# Changing a minibinder against a Halobacterial output domain-containing protein

The surface covered on this Halobacterial output domain-containing protein combined a short helix, its neighboring loops and the edge of a β-sheet. The 68-residue minibinder laid its first helix against the helical side and paired its fourth strand with the sheet edge.

Target sequence: MVQTQTATASVDNVINEVIKSVAEVEDVDPLELTPPLYEVIDPDALESLFANDRTLGKVIFKYSGCEVSVFSDGYISVKSHST

Starting binder: QERRLRFLEKREERERILAAAKRLLSDRVHVRPEDDDTYRMVNDRGRRERLRIYIDDDGDLVIEIDFP

The predicted pose of the binder on its target:
Amino acid sequence: MVQTQTATASVDNVINEVIKSVAEVEDVDPLELTPPLYEVIDPDALESLFANDRTLGKVIFKYSGCEVSVFSDGYISVKSHST
Amino acid sequence: QERRLRFLEKREERERILAAAKRLLSDRVHVRPEDDDTYRMVNDRGRRERLRIYIDDDGDLVIEIDFP
């Protein structure tokens, strides 16, 4: 089954929205997500990319079994292909 | 077409994006350019693609991480 969660975030809370959206798709408490996001992707680097790079359109990565897409306008899409 | 040229047009902007993308990963990676305005970063062992940077069909600059 494919489960999809979308959200919109400002650049200064994009990490929290990623974590929240993944936790909703996985139906878990955000504090219980494993591994921690920072083991997969540097969250400060992700925020810096969107804050400073007008040409970037999106970043796509896998986290906690989900495919996460973060768009430069703050749109976030999380898809789970396994439950 | 013109979006591909704009990605290549400004060397400083390209190098800044490549450096920032390298920061996303905790592993040591090195850059391997591709012919079609695509850049790949592979880990120090040189065997696993850690990220790809390219312009998609909608004209968006995309960074894909860990999609082997």

All structures and binding effects here were estimated by modeling, and none was tested experimentally. Each mutant was made from, and compared with, the incumbent, meaning the best design up to then. Every change was in the binder, and residues across the interface are marked as the target's.

## I17T + D36E + F67P

Helix residue I17 grazed target D53, loop residue D36 had no steady partner, and F67, near the C-terminus, packed against target I60, F61, K62 and E67. Built from the starting design, this mutant was the weaker predicted binder.

None of the new residues held a contact. The pose shifted, and the helix lost its hold on target A45, L49 and D53, which probably explained the decline.

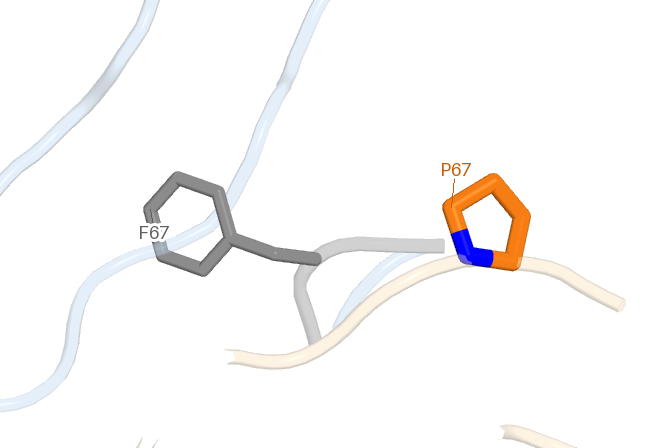
F67P, with the old binder laid onto the new pose and no target residue close enough to draw; close-ups show old side chains in gray, new ones in orange and target residues in blue. These views use one predicted model apiece and draw its polar contacts as dashes; the description keeps to bonds found in a majority of the models.

## D35A + D60E + E64R

Loop residue D35 had no steady contact, while on the fourth strand D60 rested on target G57 and E64 on target I60. Carrying these changes, the binder was expected to attach more firmly, and it became the incumbent.

R64 kept the packing and added a salt bridge to target E67. A35 touched nothing, E60 only brushed target G57, and F67 gained target V40. Replacing a like charge with an opposite one plausibly helped, though no mutant isolated that change.

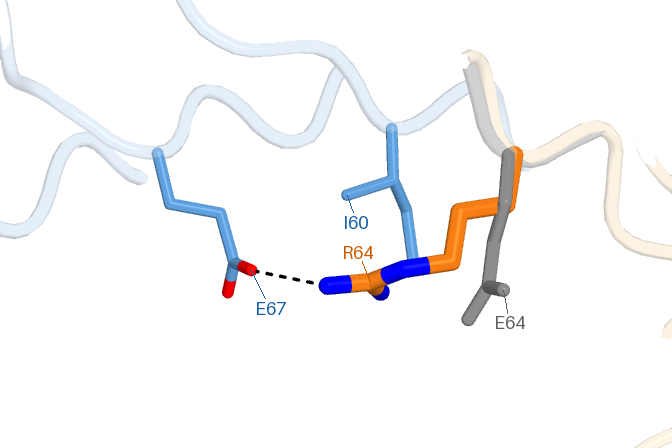
E64R with target I60 and E67.

## F7L + R23K + F67P

In the helix, F7 lay against target T55 and R23 against target A45. F67 covered target V40, F61 and K62. With these changes, predicted binding suffered.

L7 lost its contact, K23 skimmed target D42 and A45, and P67 barely reached target K62. Thinner packing at several edges may have added up.

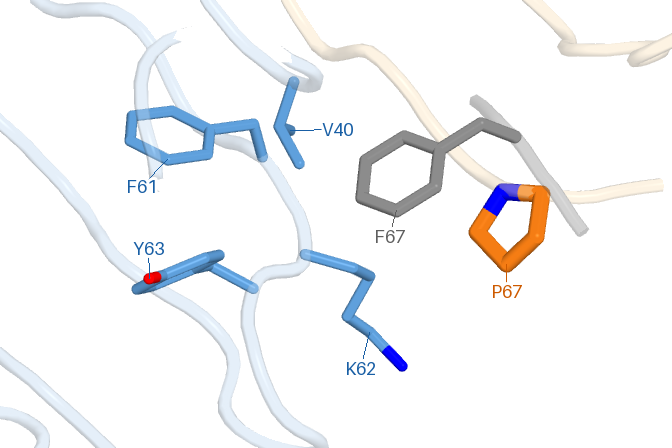
F67P with target V40, F61, K62 and Y63.

## R4F + L24F + Y54W

L24 nestled among target I41, A45, L46 and L49, with a backbone hydrogen bond to target D42. R4 and Y54 lightly touched target T55 and I60, respectively. The mutant was a far weaker binder in the model.

The pose moved, and F4 and W54 held no contacts. F24 reached target A45, L46 and V59 but lost I41, L49 and the backbone bond, suggesting that a rigid ring fitted this hollow poorly.

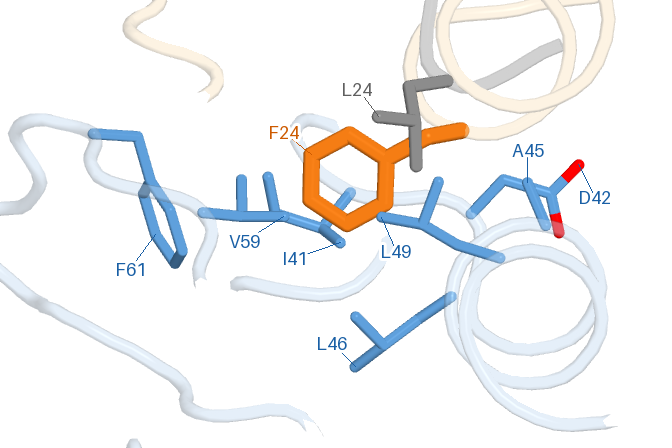
L24F with target I41, D42, A45, L46, L49, V59 and F61.

## F7H + A20Y + I65V

F7 contacted target T55, helix residue A20 sat on target L49, and strand residue I65 packed against target I41 and F61. So changed, the binder was predicted to attach much less firmly.

H7 lost its contact. Y20 moved onto target A45 and L56, hydrogen bonding to the former's backbone, while L24 lost target L49. V65 kept only its backbone bond to target I60. Crowding at 20 and insufficient reach at 65 were both plausible causes.

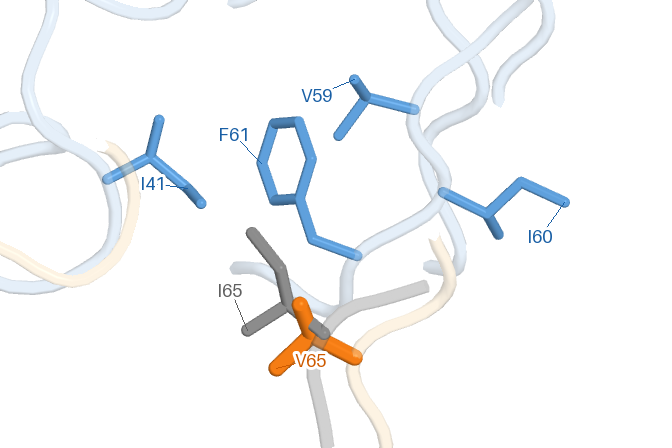
I65V with target I41, V59, I60 and F61.

## F7M + R16I + A20V + L61A

F7 and A20 rested on target T55 and L49, and R16 brushed target N52 and D53. Strand residue L61 packed on target T55 and L56. Modeled binding suffered badly.

M7 and V20 kept their partners, but I16 had none. A61 retained its backbone bonds yet lost target T55, and I65 lost target I41. Strand pairing apparently could not compensate for reduced side-chain packing.

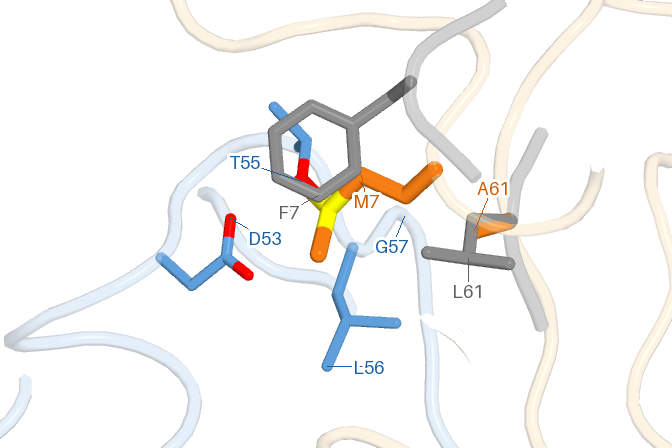
L61A and F7M with target D53, T55, L56 and G57.

## F7L + Y54H + I65L

F7 lay on target T55, Y54 grazed target I60, and I65 met target I41 and F61. This mutant was predicted to be about as strong as the incumbent, which stayed.

L65 preserved isoleucine's contacts, as might suit an equally large hydrophobe. L7 and H54 had no steady partners. Losses elsewhere, including the salt bridge from D56 to target K58, may have been offset by new hydrogen bonds to target T55 and L56.

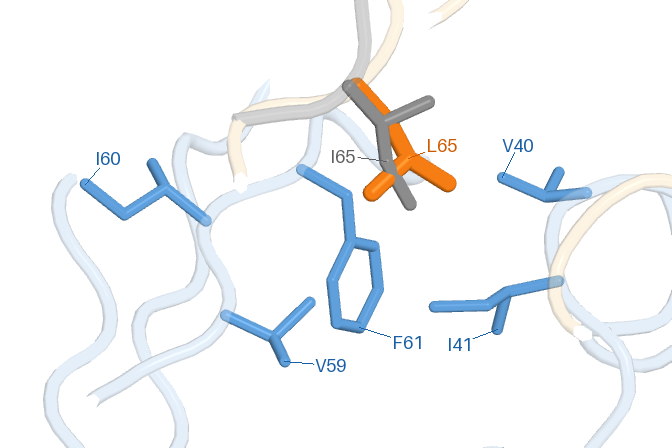
I65L with target V40, I41, V59, I60 and F61.

## A20L + E60T + I63L

A20 touched target L49, E60 skimmed target G57, and strand residue I63 packed against target L49 and L56. With this trio, the binder was expected to hold less firmly.

L20 moved to target A45, T60 lay on target G57 and K58, and L63 traded target L49 for V59. L24 also lost target L49, so uncovering that leucine was a likely cost.

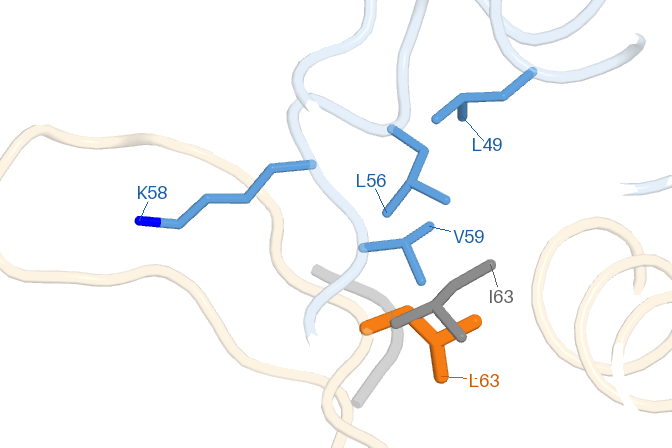
I63L with target L49, L56, K58 and V59.

## L24P + V62S + F67I

L24 filled its hydrophobic hollow, V62 lay across target K58 and I60, and F67 met target V40, F61 and K62. Computed binding fell steeply.

The pose shifted and P24 lost every steady contact. S62 kept only target K58, and I67 only target V40. Proline lacks a backbone NH and may have distorted the helix end, a loss that new contacts elsewhere apparently could not repay.

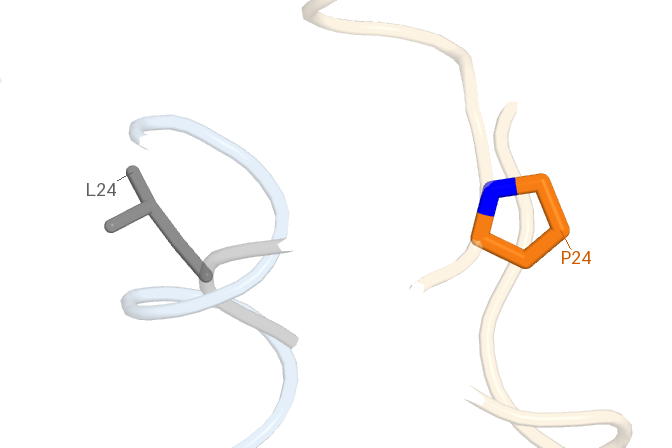
L24P, with the old binder laid onto the new pose and no target residue near enough to draw.

## R4K + L61F + I65E

R4 brushed target T55, L61 packed on target T55 and L56, and I65 on target I41 and F61. The resulting mutant was by far the weaker predicted binder.

In a shifted pose, K4 touched nothing and F61 of the binder added packing on target F50 and G57. E65 hydrogen bonded to the backbone of target K62 but lost both hydrophobic partners. A carboxylate probably suited that greasy patch poorly.

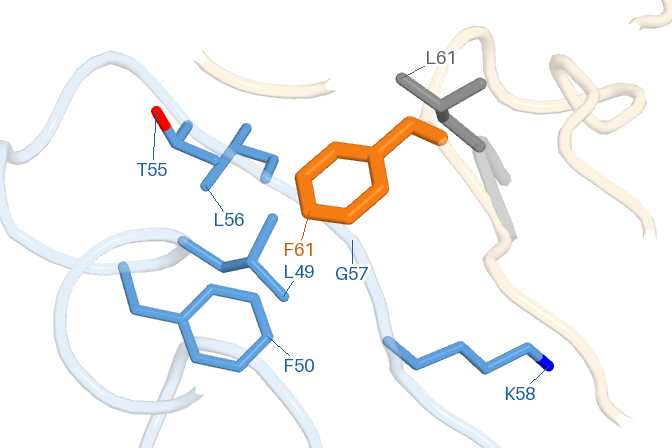
L61F with target L49, F50, T55, L56, G57 and K58.

## R4M + F7A + I17T

All three helix residues faced one target loop: R4 grazed T55 there, F7 packed on it, and I17 leaned on target D53. Carrying these changes, the binder was modeled as attaching far less firmly.

M4 and A7 made no steady contact, and T17 barely reached target D53. Less cover on the loop may have mattered, though these small losses did not fully explain the drop.

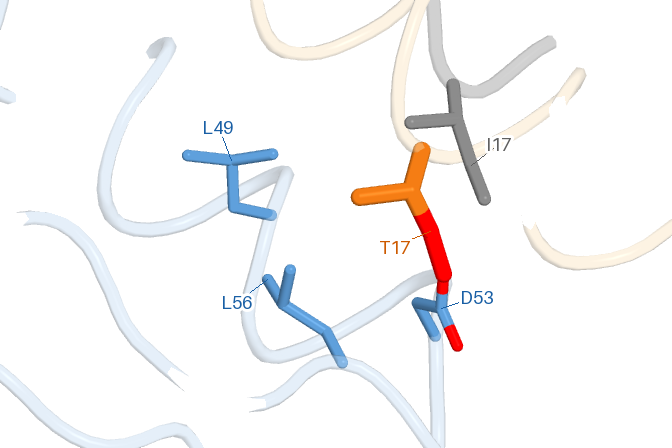
I17T with target L49, D53 and L56.

## F7L + E60R + F67P

F7 rested on target T55, E60 skimmed target G57, and F67 covered target V40, F61 and K62. Predicted binding suffered heavily.

L7 lost its partner, while R60 and P67 only grazed target G57 and K62, respectively. The other two changes had appeared in a milder loss alongside R23K, casting suspicion on arginine near positive target K58, though the contacts did not show repulsion.

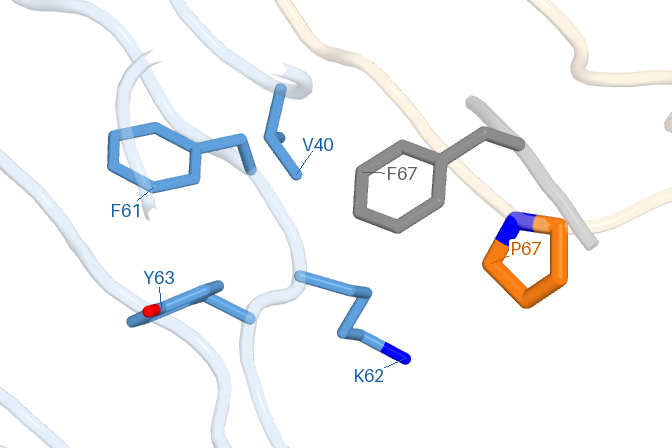
F67P with target V40, F61, K62 and Y63.

## I17N + D37G + E60N

I17 packed on target D53, loop residue D37 had no steady partner, and E60 lightly touched target G57. This mutant was a much weaker binder by prediction.

It had no reliable modeled placement, so new contacts could not be read and the cause remained uncertain.

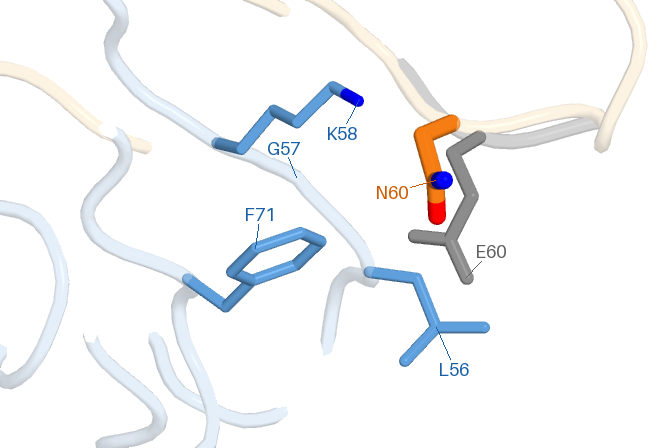
E60N with target L56, G57, K58 and F71.

## R14I + A20T + S26P + F67P

Helix residue R14 and loop residue S26 had no steady contacts. A20 sat on target L49, and F67 on target V40, F61 and K62. With these changes the binder was expected to attach more firmly, and it replaced the incumbent.

I14 touched nothing, T20 kept target L49, P26 brushed target E39 and V40, and P67 packed on target K62. I63 gained target V59. Proline may have stiffened the loop at 26, but no change could be credited alone. F67P, previously seen only in losing mutants, was evidently tolerable here.

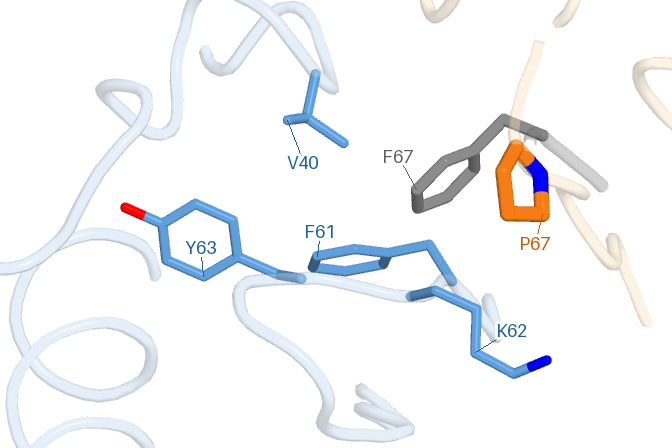
F67P with target V40, F61, K62 and Y63.

## Q1S + A19P + I55F

Q1 at the N-terminus, A19 in the helix and I55 in the third strand all lacked steady target contacts. Predicted binding improved, and this mutant became the incumbent.

The replacements made no steady contacts either, and E13 lost its packing on target T55 while keeping a hydrogen bond. The contacts did not explain the gain.

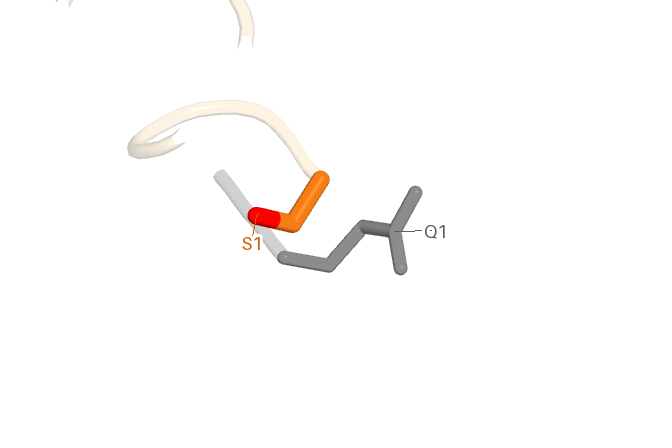
Q1S, with no target residue close enough to draw.

## R23Q + L24Q + E60Q + R64K

R23 lay on target A45, L24 occupied its hollow, and E60 grazed target G57. R64 packed on target I60 and paired with target E67. The mutant was far weaker in predicted binding.

The pose shifted, Q23 and Q24 held no contacts, Q60 made only glancing ones, and K64 lacked the salt bridge. Polar glutamine was probably a poor match for the hydrophobic hollow.

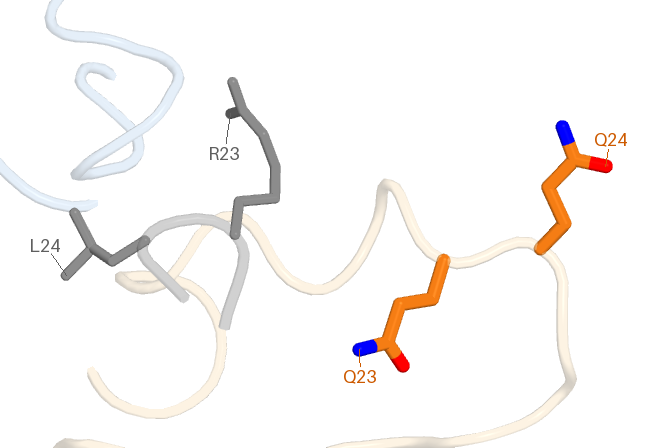
L24Q and R23Q, with the old binder laid onto the new pose and no target residue within drawing range.

## L24Q + P26D + L61F + I63A

L24 sat in its hollow and P26 brushed target E39 and V40. L61 covered target T55 and L56, and I63 covered target L49, L56 and V59. So altered, the binder was computed to attach far less firmly.

No trustworthy pose emerged. Removing hydrophobic packing from both helix and strand was a plausible cause.

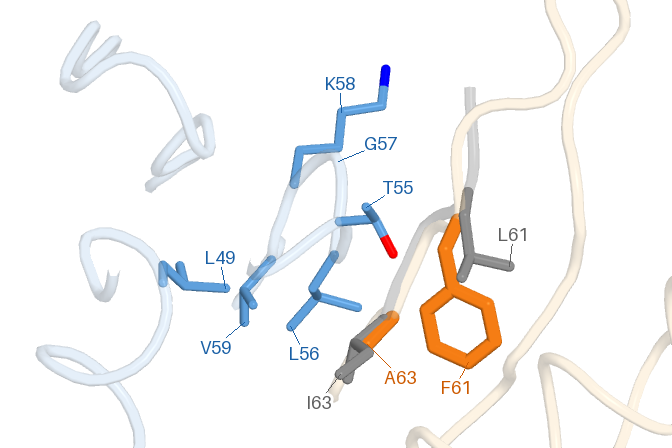
I63A and L61F with target L49, T55, L56, G57, K58 and V59.

## E13Q + P26Y + V62Q

E13 hydrogen bonded to target T55, P26 skimmed target E39 and V40, and V62 spanned target K58 and I60. Modeled binding suffered.

Y26 packed on target Y38, I41 and D42 and hydrogen bonded to the backbone of that tyrosine. However, Q13 barely touched target T55, Q62 lost target I60, and D56 lost its salt bridge. Those losses presumably outweighed the new patch.

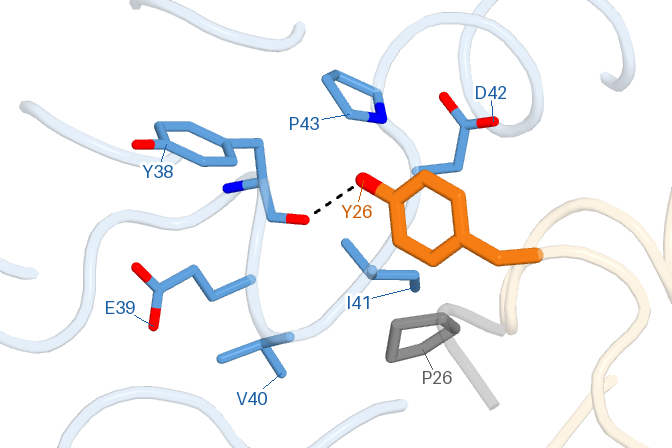
P26Y with target Y38, E39, V40, I41, D42 and P43.

## The overall best design

The best design carried Q1S + R14I + A19P + A20T + S26P + D35A + I55F + D60E + E64R + F67P. It was predicted to bind far better than the start, with a confidently modeled interface.

Final sequence: SERRLRFLEKREEIERILPTAKRLLPDRVHVRPEADDTYRMVNDRGRRERLRIYFDDDGELVIRIDPP

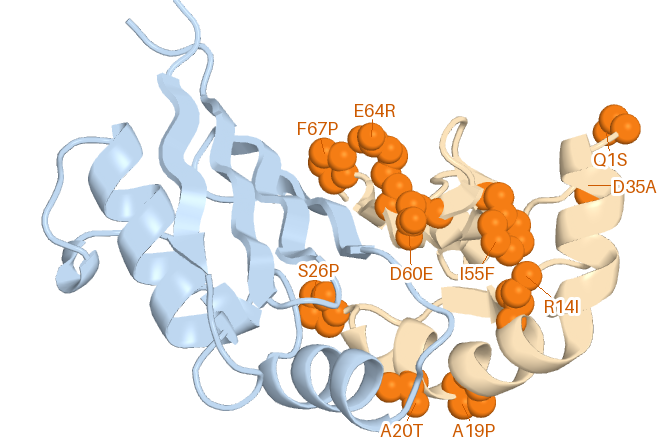
The whole final complex, with the target in pale blue, the binder in pale orange and side chains that differ from the start as orange spheres.

## What this target wants from a binder

The predictions favored leucine at binder position 24, seated among target I41, A45, L46 and L49. They also favored a strand paired with the backbone of target G57, K58 and I60, carrying aliphatic side chains: L61, V62, I63 and isoleucine, or perhaps leucine, at 65.

Around that core, the favored design had a small residue at 20 against target A45 and L49, I17 on target D53, R23 on target A45 and E13 hydrogen bonded to target T55. Complementary charges flanked the strand, with D56 facing target K58 and R64 facing target E67.

Changes always came in groups, so the warnings are inferences. The predictions disfavored aromatic, polar or proline residues at 24, bulk at 20, alanine or phenylalanine at 61, and shorter or polar side chains at 17, 62, 63 and 65. Extra contacts at the rim did not rescue mutants that gave up core packing.